The target is the N,N-dimethylformamidase alpha subunit from Sphingomonadales.

Target sequence: MQYPQAIRDRQADYVFMFDRRLAQKLATTITERMIEEHRRKPLGQHSDALERVLNFFRRGGLAGKVGIFQPDPARPVYRLIRFPGVRGGSATIIDGEPATSLAEAHHAAFLQRIADLNAQLAGDEA

Starting minibinder sequence: GPSPFRIVVEPDPDDPDDWIFEVLDRDGNVLLRVRGLPDVIIQGPDSITLTFHDPDEGTYTLVVFLDGRWRRFQ

All structures and outcomes described here are computed from predicted interfaces rather than measured.

The first variant carries p.Gln43Pro and is predicted to bind more weakly than the starting design, which remains the current lead. Binder Gln43, in strand 4, rests against target Phe69 and forms a backbone hydrogen bond with target Gln70. Proline keeps the Phe69 contact but loses the hydrogen bond, and the binder moves, separating its Phe21 from target Phe83. Proline lacks an amide hydrogen and restricts the backbone, which probably disturbs the pairing between binder and target strands.

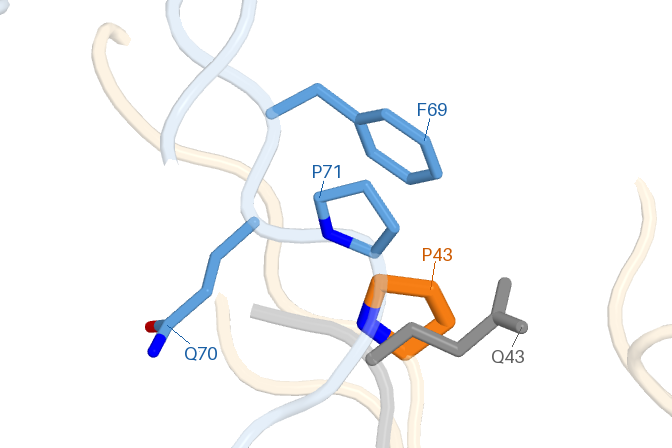
The p.Gln43Pro edit with target Phe69, Gln70 and Pro71, showing the old side chain in gray, the new one in orange and target residues in blue. Each close-up shows one of several predicted models, with close polar atoms joined by dashes; the text follows the consensus of the predictions, so the two can differ.

Per the model, p.Ile42Thr probably enhances recognition of the target. Binder Ile42, in strand 4, lies against target Gln70 and Pro73. Threonine retains both contacts and adds a hydrogen bond to Gln70, although the binder repositions and its His53 loses its hydrogen bond and packing with target Arg58. The gain plausibly comes from keeping a strand-favoring, beta-branched shape while offering the glutamine a polar partner. This variant becomes the current lead.

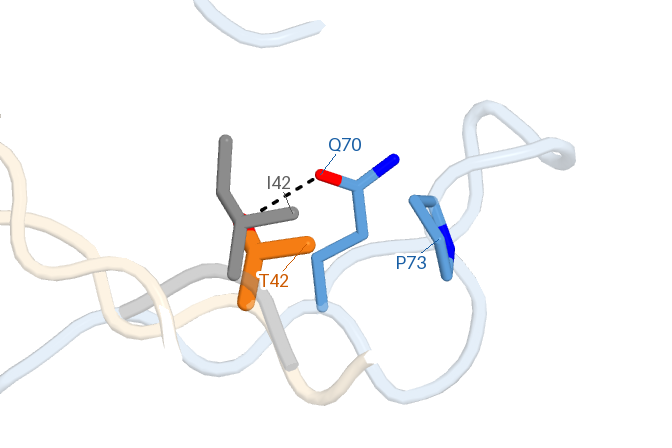
The p.Ile42Thr edit beside target Gln70 and Pro73.

Predicted binding to the target under p.Val40Asn is severely impaired, and the edit is dropped. Binder Val40, also in strand 4, sits against target Ile68 and Leu102. Asparagine reaches the same residues in an altered pose, but it places a polar amide against two hydrocarbon side chains. The likely cost is shedding water without gaining hydrogen bonds in return, perhaps compounded by asparagine's lower preference for strands.

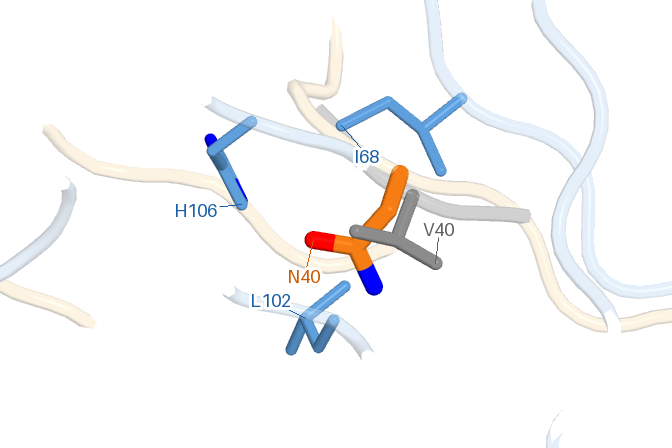
The p.Val40Asn edit with target Ile68, Leu102 and His106.

The variant with p.Asp39Glu is expected to bind about as strongly as the current lead and is not adopted. Binder Asp39, in strand 4, hydrogen-bonds through its backbone to target Ile68 and touches target His106. The longer glutamate keeps the backbone bond and exchanges the His106 contact for a salt bridge with target Arg58. As the binder adjusts, target Arg87 loses its contact with binder Val8 and its salt bridge with binder Glu22, so gains and losses may cancel.

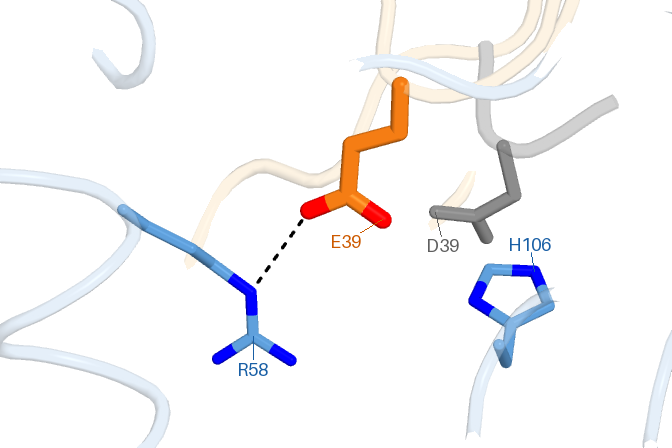
The p.Asp39Glu edit with target Arg58 and His106.

According to the model, p.Val8Ala probably improves recognition of the target. Binder residue 8, in strand 1, contacts target Arg87 as either valine or alanine. With the smaller side chain the binder settles differently: its Ile7 meets target Phe83 and Pro84, and its Asp15 forms a salt bridge with target Arg59, while its Glu10 loses a salt bridge with Arg87. The benefit therefore appears to be indirect, arising from the new fit elsewhere. This variant, which also carries p.Ile42Thr, becomes the current lead.

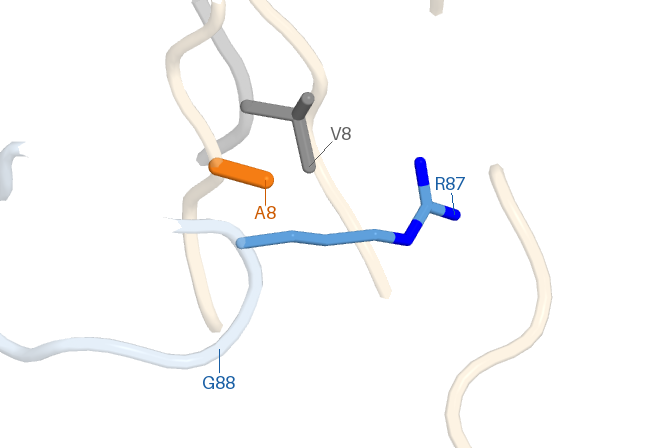
The p.Val8Ala edit beside target Arg87 and Gly88.

Modelled binding under p.Thr42Asp is greatly impaired, so threonine stays. In the current lead, binder Thr42 hydrogen-bonds to target Gln70 and fits against both Gln70 and Pro73. The aspartate variant cannot be placed reliably on the target, leaving its contacts unknown. Because isoleucine and threonine are both accommodated here, a reasonable inference is that the site copes poorly with a negative charge, the loss of beta-branching, or both.

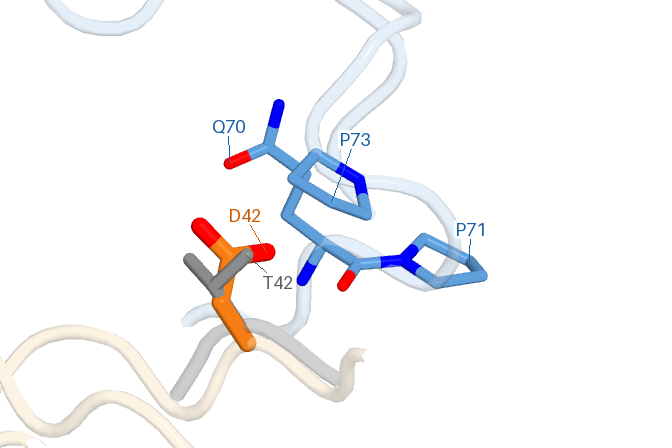
The p.Thr42Asp variant laid onto the earlier design's pose, with target Gln70, Pro71 and Pro73.

With p.Pro16Lys, the binder is predicted to bind about as well as the current lead, which is retained. Binder Pro16 lies in a loop and leans on Val15 in a target helix. Lysine only grazes target Phe16, and the binder's placement changes. Neither the rigid proline ring nor its small hydrophobic contact seems essential, and the added charge brings no evident benefit.

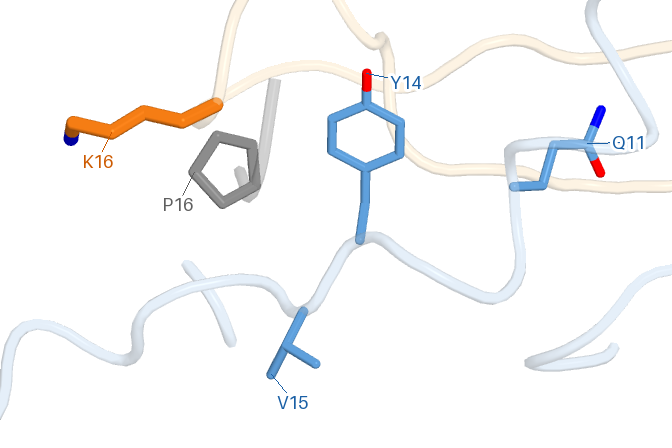
The p.Pro16Lys edit with target Gln11, Tyr14 and Val15.

The model suggests that p.Leu31Glu leaves recognition of the target intact. Neither leucine nor glutamate at this position in binder strand 3 engages the target consistently. Elsewhere, target Gly60 gains a backbone hydrogen bond with binder Asp17 and a contact with binder Trp19, while the salt bridge between binder Asp15 and target Arg59 disappears. These indirect changes may offset each other, and the edit is not carried forward.

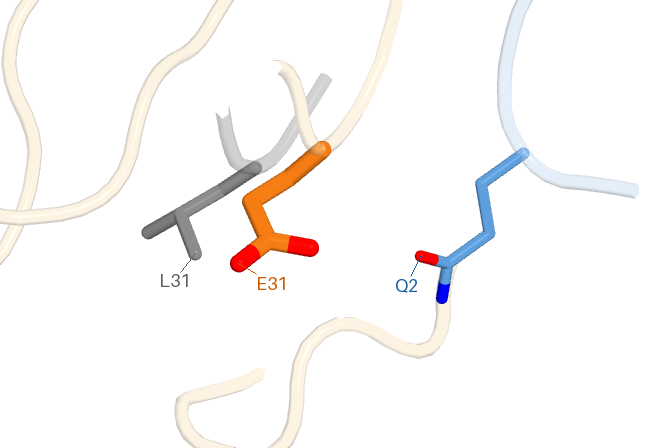
The p.Leu31Glu edit shown with target Gln2.

Computed binding under p.Val30Ser is preserved, and the current lead stands. Binder Val30, in a loop, makes only glancing contact with target Arg87, and serine has no lasting contact with the target. Replacing a hydrophobic side chain with a small polar one probably matters little this far toward the rim of the interface.

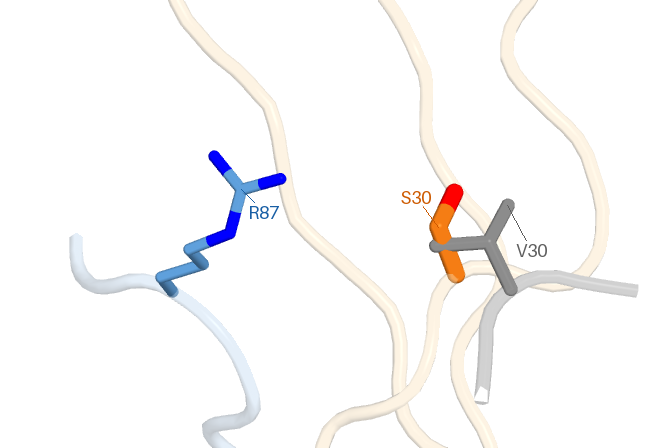
The p.Val30Ser edit shown with target Arg87.

The p.Trp70Phe variant roughly matches the current lead in predicted binding strength and is set aside. Binder residue 70, in strand 7, has no persistent partner on the target with either aromatic side chain. Reducing the ring size thus appears to remove nothing on which the interface depends.

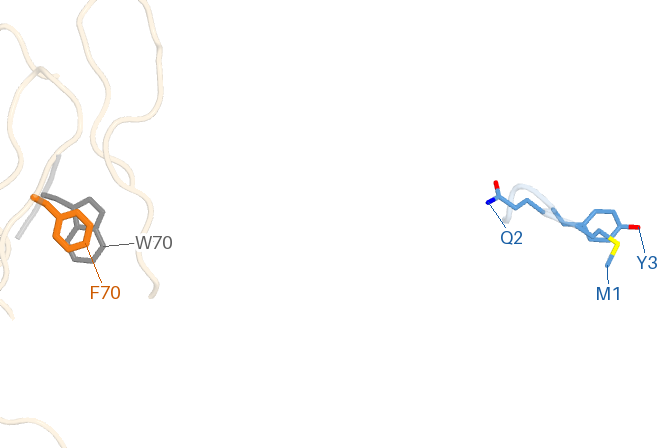
The p.Trp70Phe edit with target Met1, Gln2 and Tyr3.

Per the model, p.Arg35Lys probably leaves recognition unchanged. The edit conserves a positive charge in binder strand 3, where neither side chain maintains contact with the target. A neutral result is consistent with such a mild exchange outside the binding surface, and Arg35 is kept.

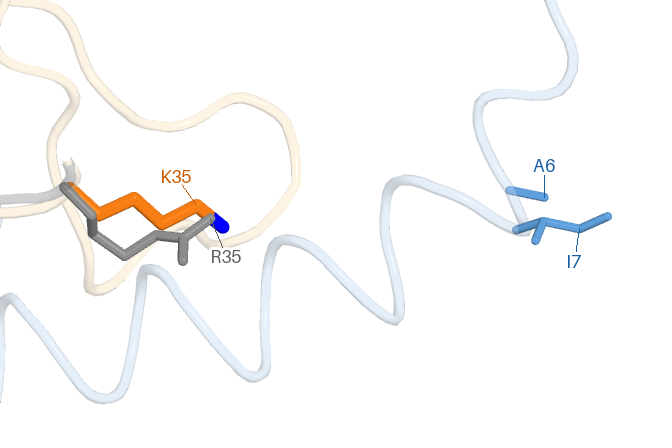
The p.Arg35Lys edit with target Ala6 and Ile7.

Binding under p.Val40Ile is predicted to be preserved. Isoleucine in binder strand 4 meets target Ile68 and Leu102 just as valine does. Both residues are hydrophobic and beta-branched, which probably explains why this exchange is tolerated where asparagine is not. The extra carbon brings no clear advantage, so the current lead keeps Val40.

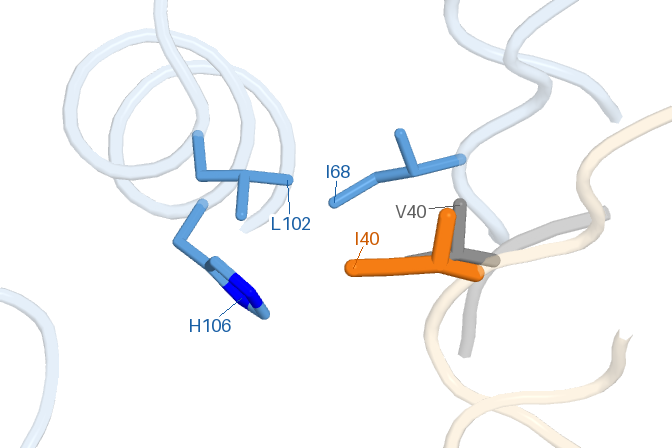
The p.Val40Ile edit with target Ile68, Leu102 and His106.

The variant carrying p.His53Glu is expected to bind about as strongly as the current lead. Binder His53, in strand 5, now lies against target Leu43 and His106. Glutamate holds the Leu43 contact but gives up His106 and forms no salt bridge. The contact between the two histidines therefore seems to contribute little, and the edit is not retained.

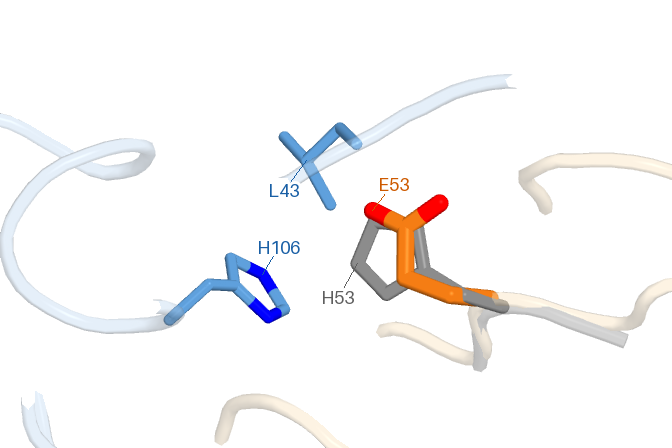
The p.His53Glu edit beside target Leu43 and His106.

In the model, p.Pro38Ile sharply impairs recognition of the target, and it is discarded. Binder Pro38, in the loop leading into strand 4, rests on target Phe83. Isoleucine also touches Phe83, but the binder is displaced. Its Leu37 gains a contact with target Arg58, whereas its Ile7 leaves target Pro84, its His53 leaves target Leu43, and its Asp15 loses the salt bridge with target Arg59. Proline may hold the loop in a shape that lets these separate regions engage together, which hydrophobicity alone would not achieve.

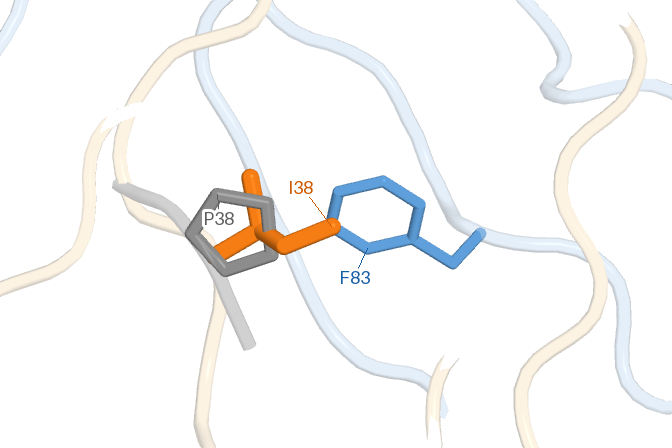
The p.Pro38Ile edit beside target Phe83.

Predicted binding under p.Ile7Met is essentially maintained. Binder Ile7, in strand 1, contacts target Phe83 and Pro84. Methionine keeps both, extends to target Ala91 and forms a backbone hydrogen bond with target Gly88, which binder Arg6 now also touches. The contacts do not explain why these additions bring no gain, although ordering a flexible methionine may carry a cost. The current lead keeps Ile7.

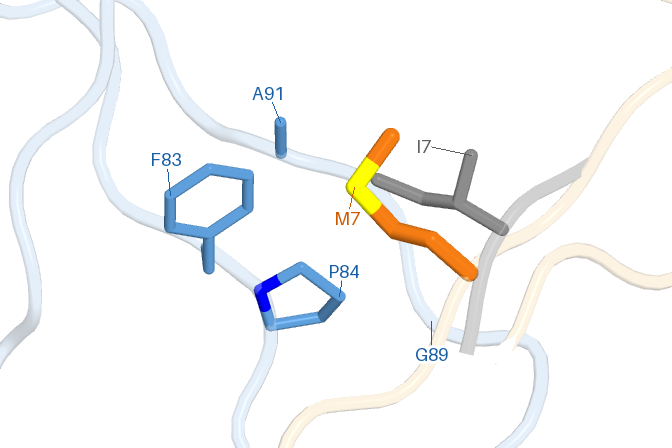
The p.Ile7Met edit with target Phe83, Pro84, Gly89 and Ala91.

With p.Val40Thr, the binder is predicted to bind more weakly than the current lead, and the edit is rejected. Threonine stays against target Ile68 but loses valine's contact with target Leu102. In the altered pose, binder Val9 reaches target Pro84 and binder Glu10 regains its salt bridge with target Arg87, while binder His53 parts from target Leu43. Threonine is close to valine in shape, so the result suggests that a hydroxyl is a poor substitute for a methyl group on this nonpolar patch.

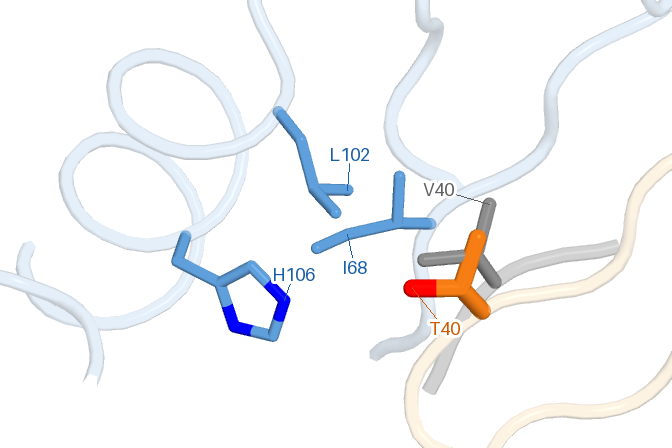
The p.Val40Thr edit with target Ile68, Leu102 and His106.

The model indicates that p.Leu62Met probably leaves recognition intact. Binder residue 62, in strand 6, makes no sustained contact with the target as leucine or as methionine. The binder's position changes, but exchanging similarly sized hydrophobic residues here appears inconsequential for the interface. Leu62 remains in the current lead.

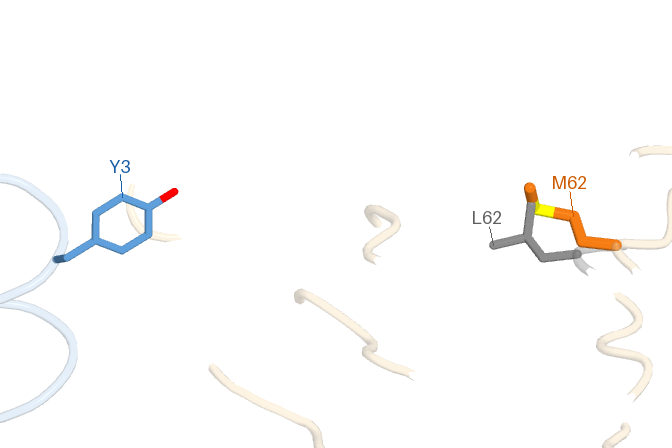
The p.Leu62Met edit shown with target Tyr3.

Modelled binding under p.Ile7Val is preserved, and the current lead is unchanged. The shorter side chain in binder strand 1 still meets target Phe83 but no longer reaches target Pro84, and an accompanying movement takes binder Pro38 away from Phe83. Together with the methionine result, this suggests that position 7 accepts hydrophobic side chains of several sizes.

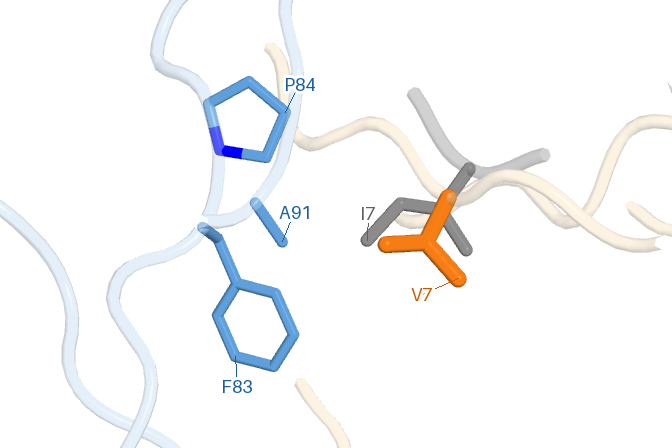
The p.Ile7Val edit with target Phe83, Pro84 and Ala91.

The p.Val40Leu variant is expected to bind more weakly than the current lead and is not kept. Leucine retains valine's contacts with target Ile68 and Leu102 and also reaches target Tyr78, while the binder changes position. Since the equally large isoleucine is tolerated, shape is a likelier cause than size. Leucine branches farther from the backbone and may suit strand 4 or the opposing patch less well, despite the added contact.

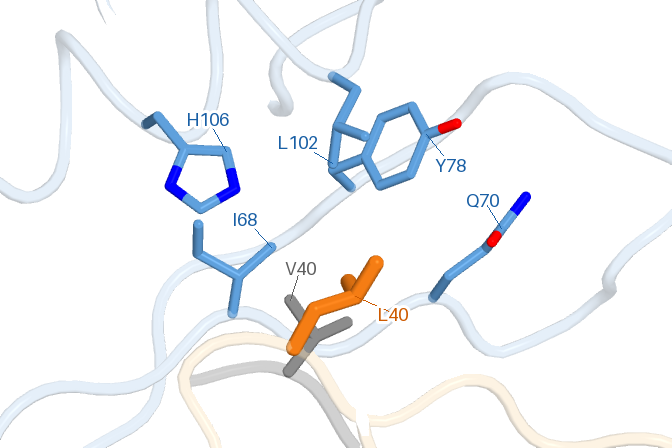
The p.Val40Leu edit with target Ile68, Gln70, Tyr78, Leu102 and His106.

The best design overall combines p.Val8Ala and p.Ile42Thr. It is predicted to bind far better than the starting design, and its interface is modelled with confidence.

Final sequence: GPSPFRIAVEPDPDDPDDWIFEVLDRDGNVLLRVRGLPDVITQGPDSITLTFHDPDEGTYTLVVFLDGRWRRFQ

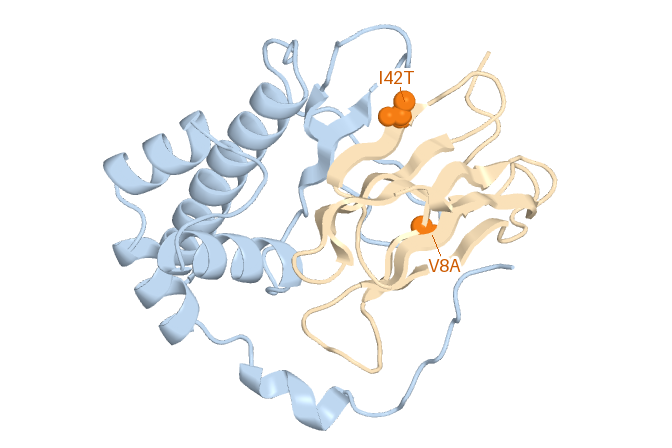
The whole final complex, with the target in pale blue, the binder in pale orange and the side chains changed by p.Val8Ala and p.Ile42Thr as orange spheres.

The predictions favor a binder whose strand 4 pairs with the target strand running from Ile68 to Gln70, through backbone hydrogen bonds from binder Asp39, Ile41 and Gln43. Along this strand, binder position 40 does best with a hydrophobic, beta-branched residue, valine or isoleucine, facing target Ile68 and Leu102. Position 42 does best with threonine, which contacts target Pro73 and hydrogen-bonds to target Gln70. Threonine thus helps beside a polar partner but hurts two positions away, where the opposing surface is nonpolar.

Beside the paired strands, the favored design surrounds target Phe83 with nonpolar side chains from binder Ile7, Val9, Phe21, Pro38 and Ile41. Proline is strongly preferred to isoleucine at position 38, whereas position 7 also accepts methionine or valine. Alanine is preferred to valine at position 8, next to target Arg87. Binder Trp19 and Leu37 lie against target Lys65, and salt bridges join binder Asp15 to target Arg59 and binder Glu22 to target Arg87, although none of these binder residues is tested directly.

The predictions argue against proline at binder position 43, aspartate at 42, isoleucine at 38, and polar residues or leucine at 40. The edits tried at positions 16, 30, 31, 35, 39, 53, 62 and 70 make little difference, and an added contact does not by itself signal a gain. What the predictions favor most consistently is intact strand pairing, with side chains that match the opposing surface in both shape and polarity.